The target is ribonuclease VapC from the Microgenomates group.

Target sequence: MDKFLIDSDIIIWYLKGRDKEVQLLEELSRKGELFTSVVTIAEIRAGLTKDAKKIIRELKNIFKPLDITEEIAELTGEFKQKYKLDIADMFIAATAVVNKLTLVTYNKKHFSMPQIKLYSVSTPR

Starting nanobody, numbered sequentially along the chain: QVQLVESGGGLVQTGDSLRLSCAASGREISKYFMGWFRQAPGKERELVAAISPSGGDTYYADFAKGRFTISRDNAKNMLYLRMSSLKPEDTAVYYCAAGFSVGIGLDPKQYKYWGQGTQVTVSS

None of these binders has been made or tested, so every structure and outcome is a prediction.

## Step 1: S52N + Y113F

Problem: With the starting nanobody as the reference, what do S52N in CDR2 and Y113F in CDR3 do?

Solution: The pair is predicted to be strongly deleterious and is dropped. In the reference, S52 hydrogen-bonds to target E58, and Y113 to target E26. The variant has no reliable bound arrangement. Both replacements remove a hydroxyl suited to a carboxylate partner, so either could be responsible.

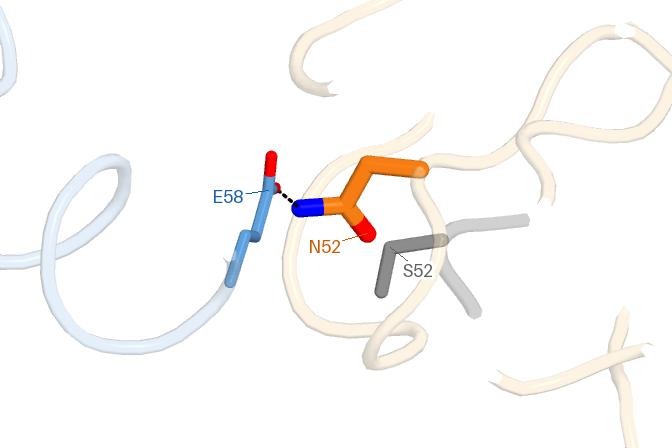
S52N beside target E58, with the old side chain gray, the new one orange and the target blue. Throughout, dashed lines are the polar contacts of just the one model drawn; a bond that most other predictions lack is treated as absent in the text.

## Step 2: Y32D + D57G

Problem: How does Y32D in CDR1 fare with D57G in CDR2?

Solution: The calculation heavily disfavors them, and the reference stands. Y32 hydrogen-bonds to target E26, which would probably repel an aspartate. Binder D57 touches target K54 and forms a salt bridge with target R57, using a side chain that glycine lacks. The variant cannot be placed with confidence, so its contacts are unknown.

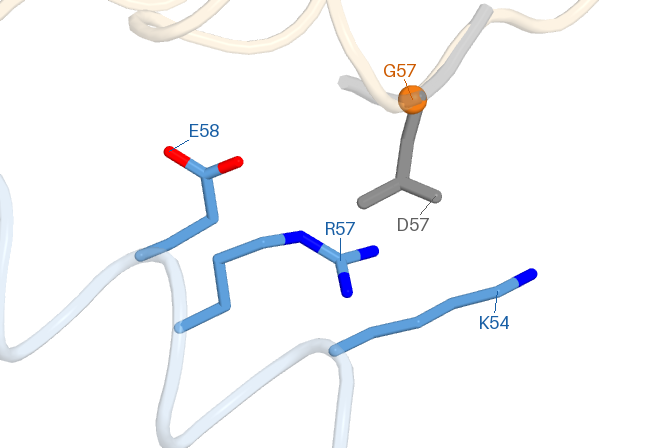
D57G laid onto the reference pose, near target K54, R57 and E58.

## Step 3: R27Y + F100H

Problem: What follows from R27Y in CDR1 and F100H in CDR3?

Solution: The modelled interface deteriorates sharply, leaving no dependable pose, and neither replacement is kept. R27Y removes a positive charge next to target R30, which looks harmless. F100, however, lies against target Y14, L25, E26 and S29, and the smaller, more polar histidine may cover this partly hydrophobic patch poorly.

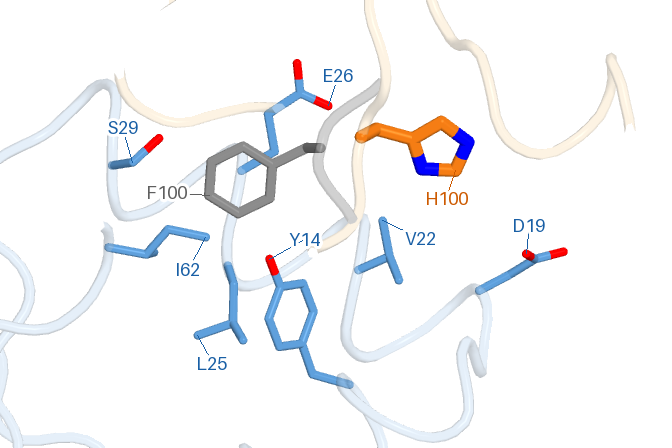
F100H laid onto the reference pose, among target residues including Y14, L25, E26 and S29.

## Step 4: S54T + Q110K

Problem: What is the effect of S54T in CDR2 with Q110K in CDR3?

Solution: The pair is predicted to be beneficial and enters the reference. T54 keeps serine's hydrogen bond to target E58, adds one involving the backbone, and rests against target E58 and N61, plausibly helped by its extra methyl group. K110 only grazes target G17, whereas glutamine has no lasting contact. Elsewhere, binder K31 reaches target I62 and D57 gains a salt bridge to target K54, while V102 leaves target L15.

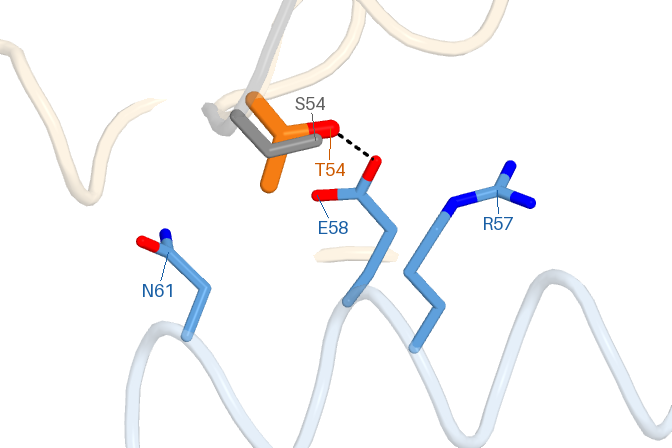
S54T with target R57, E58 and N61.

## Step 5: S52L + D57S

Problem: How does the design respond to S52L and D57S, both in CDR2?

Solution: This variant is strongly disfavored by the calculation and is set aside. L52 touches target K54 and E58 but cannot supply serine's hydrogen bond to E58. S57 hydrogen-bonds to target K54, in place of aspartate's salt bridges to target K54 and R57. Binder V102 also loses target I62. New contacts elsewhere, such as F100 with target V22, apparently fail to compensate.

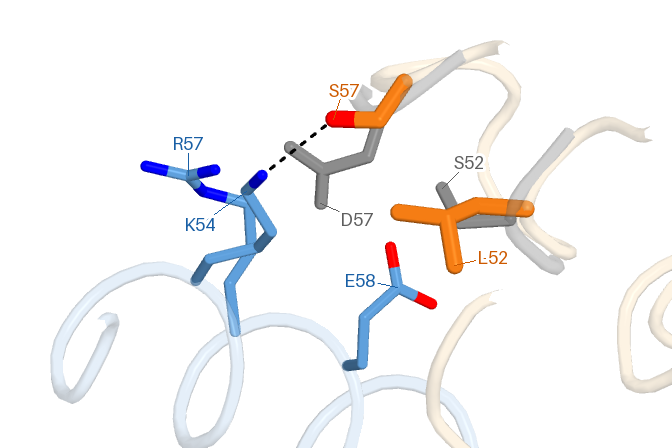
S52L and D57S with target K54, R57 and E58.

## Step 6: G103V

Problem: What happens when G103V adds a side chain to CDR3?

Solution: The modelled interface improves, and V103 is carried forward. Glycine makes no steady contact here, and valine just brushes target L15, while binder D57 moves away from target R57 and E58. So light a touch explains little, although valine may also restrict the loop's flexibility.

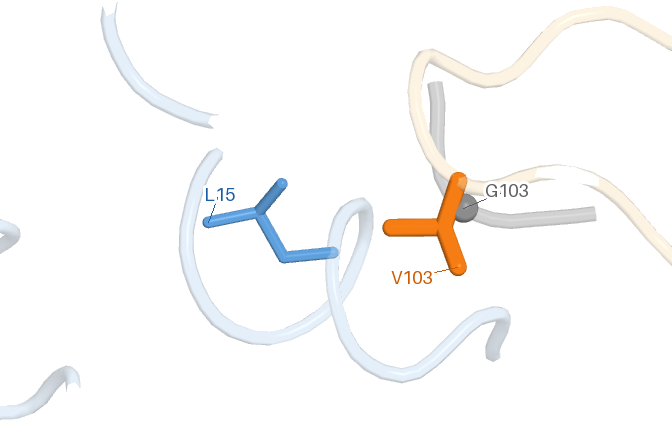
G103V beside target L15.

## Step 7: P53S + D57G

Problem: Do P53S and D57G in CDR2 help or hurt?

Solution: Together they are predicted to be highly deleterious, so the reference is unchanged. S53 hydrogen-bonds to target E58 and N61, which proline only skims. But G57 gives up the packing and salt bridge with target K54, and binder V102 loses target I62. Removing a proline while adding a glycine may also loosen the loop enough to outweigh the new bonds.

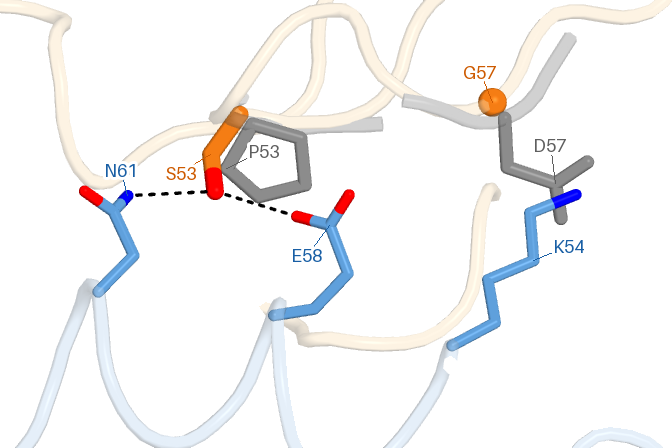
P53S and D57G with target K54, E58 and N61.

## Step 8: F33L + L106P

Problem: What comes of F33L in CDR1 with L106P in CDR3?

Solution: The calculation favors this variant, which becomes the reference. Neither position holds a steady contact with the target before or after, so the contacts do not explain the gain. An effect on loop shape is possible.

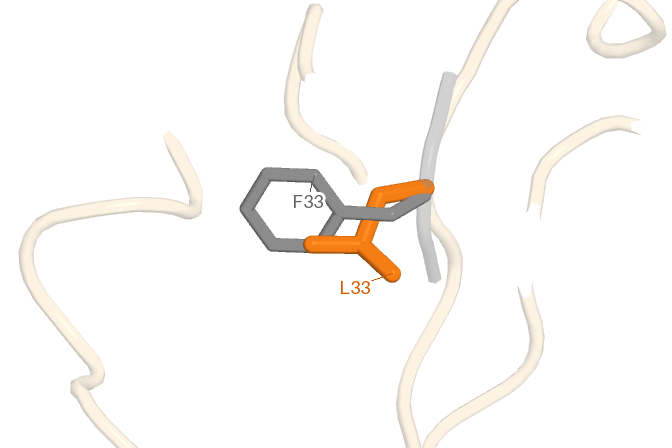
F33L, with no target residue near enough to draw.

## Step 9: S101V

Problem: How does S101V in CDR3 compare with the reference?

Solution: It is predicted to be neutral and is not adopted. Serine scarcely reaches target Y14, whereas valine sits against target V22. Binder F100 gains target I62 and K110 bonds to the backbone of target G17, but V103 loses target L15. The gains and the loss may offset each other.

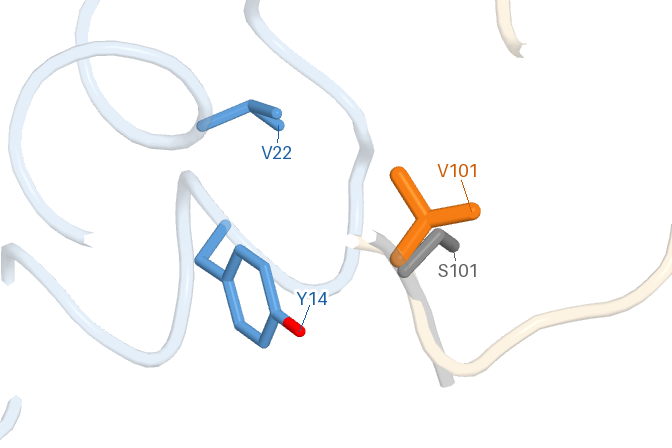
S101V with target Y14 and V22.

## Step 10: S101P + Y113D

Problem: What do S101P and Y113D, both in CDR3, do together?

Solution: The modelled interface deteriorates severely, with no trustworthy pose, and both are discarded. In the reference, Y113 hydrogen-bonds to target E26 and R30. Aspartate is much shorter and would bring a negative charge toward E26. Proline at the lightly engaged position 101 could also distort the backbone next to F100.

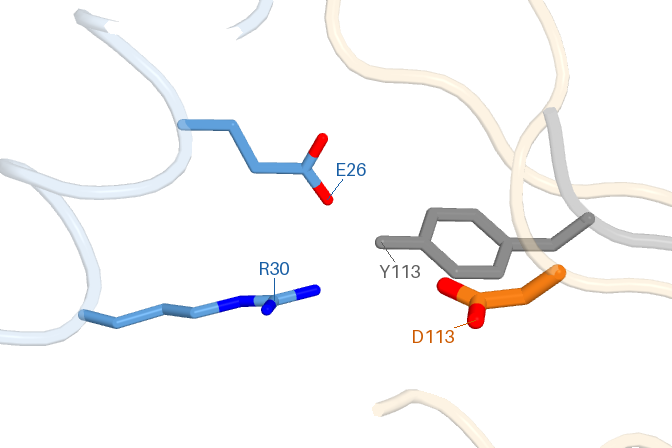
Y113D with target E26 and R30.

## Step 11: T54S + K110E

Problem: What results from T54S in CDR2 and K110E in CDR3?

Solution: The pair is disfavored, and the reference keeps T54 and K110. S54 retains the hydrogen bonds to target E58 but loses threonine's packing against target E58 and N61, and binder V102 loses target Y14. Neither residue at 110 contacts the target steadily. The missing methyl group may matter, though the charge reversal could also act at a distance.

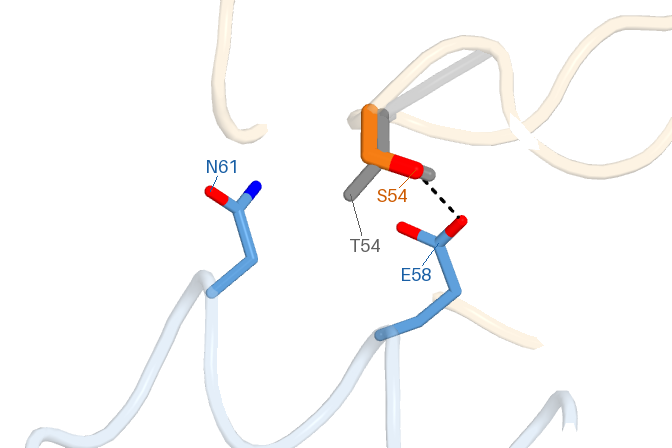
T54S with target E58 and N61.

## Step 12: G56H

Problem: What does G56H in CDR2 do?

Solution: The calculation shows no real preference, so G56 stays. Glycine lies at the fringe of target R57 and E58, and histidine leans on that arginine. There seems to be room for a ring here, but little reward for it.

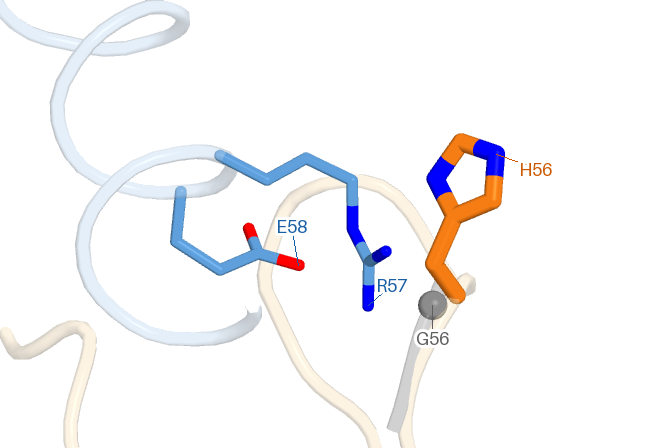
G56H with target R57 and E58.

## Step 13: S52D + F100P

Problem: How does S52D in CDR2 fare alongside F100P in CDR3?

Solution: The combination is predicted to be strongly deleterious and is rejected. No convincing complex emerges, but the old contacts suggest two causes. Aspartate would face target E58 with a like charge where serine donates a hydrogen bond. Proline removes the aromatic ring that covers target Y14, L25, E26 and S29.

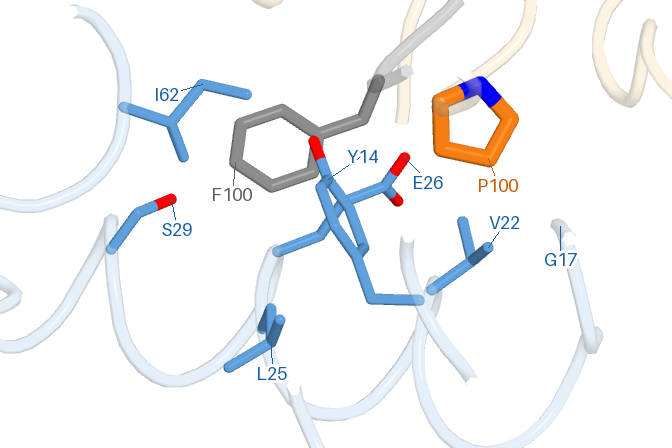
F100P among target residues including Y14, L25, E26 and S29.

## Step 14: S52T + G105T

Problem: What is the effect of S52T in CDR2 with G105T in CDR3?

Solution: The modelled interface improves, and both join the reference. T52 keeps a hydroxyl, along with serine's hydrogen bond and packing at target E58. Position 105 still has no steady contact. The visible gain is at binder K110, which now bonds to the backbone of target G17 and forms a salt bridge with target D19, while V102 loses target Y14. CDR3 may have shifted, but neither replacement can be credited alone.

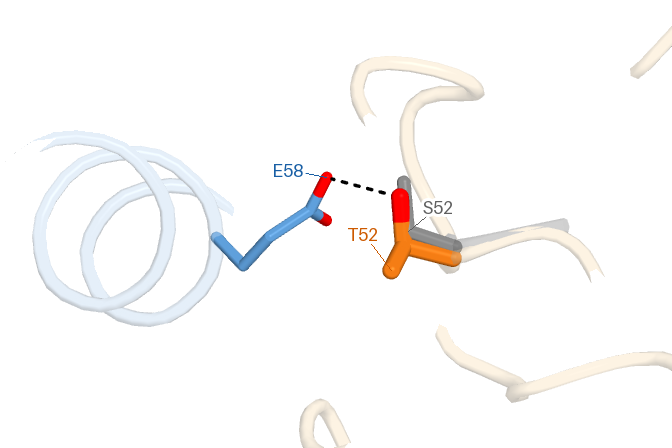
S52T beside target E58.

## Step 15: R27Y + D57L

Problem: What happens with R27Y in CDR1 and D57L in CDR2?

Solution: The pair is predicted to be neutral, and the reference stands. Y27 still touches target R30, without arginine's like charge. L57 gives up the salt bridge to target K54 but lies against target D51 and K54. Binder Y32 gains a hydrogen bond to target R30, and V102 reaches target L59. These gains may balance the lost ion pair.

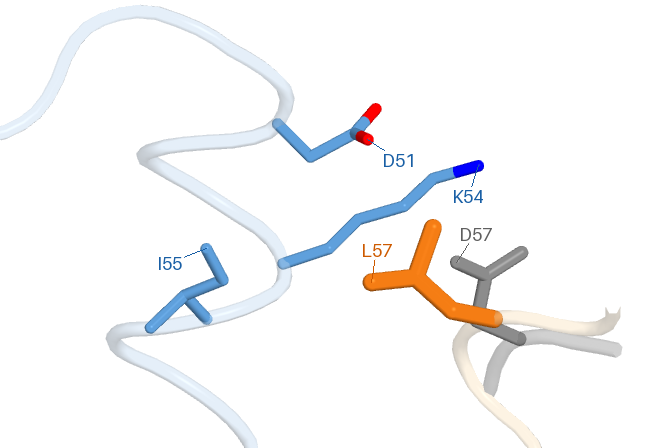
D57L with target D51, K54 and I55.

## The final design and what the target wants

The best design is the reference from step 14, carrying F33L + S52T + S54T + G103V + G105T + L106P + Q110K. The calculation strongly favors it over the start and models its interface with confidence.

Final sequence: QVQLVESGGGLVQTGDSLRLSCAASGREISKYLMGWFRQAPGKERELVAAITPTGGDTYYADFAKGRFTISRDNAKNMLYLRMSSLKPEDTAVYYCAAGFSVVITPDPKKYKYWGQGTQVTVSS

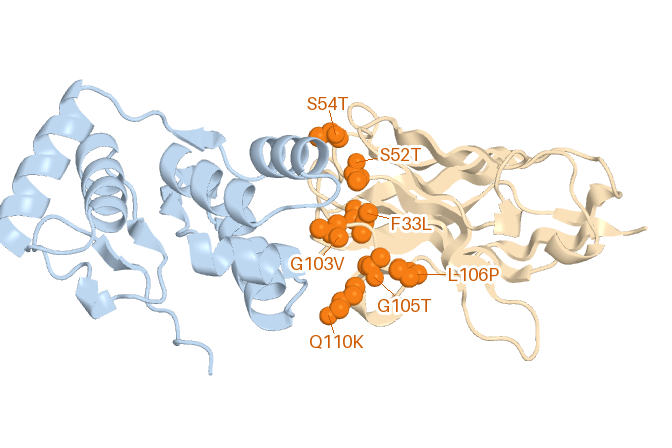
The final complex, with the target pale blue, the binder pale orange and side chains that differ from the start as orange spheres.

The predictions favor hydroxyl groups around two glutamates on the target's helices. Target E58 takes small hydroxyl side chains at binder positions 52 and 54, both threonine in the best design. Target E26 takes binder Y32 and Y113, plus a salt bridge from K112. CDR3 supplies hydrophobic packing, with aromatic F100 against target Y14 and L25, and V102 against target I62.

Toward the edges, the predictions favor valine at binder position 103, and the best design pairs K110 with target D19. Binder position 57 appears to want a side chain that packs against target K54: aspartate does, and leucine is tolerated alongside R27Y.

The calculation disfavors variants with asparagine, leucine or aspartate at binder position 52, glycine or serine at 57, or the tested replacements of Y32, F100 and Y113. Each comes paired with another replacement, so individual blame is an inference. Acidic side chains facing either glutamate look especially unsuitable, and an added contact alone, as at 56 or 101, need not improve predicted binding.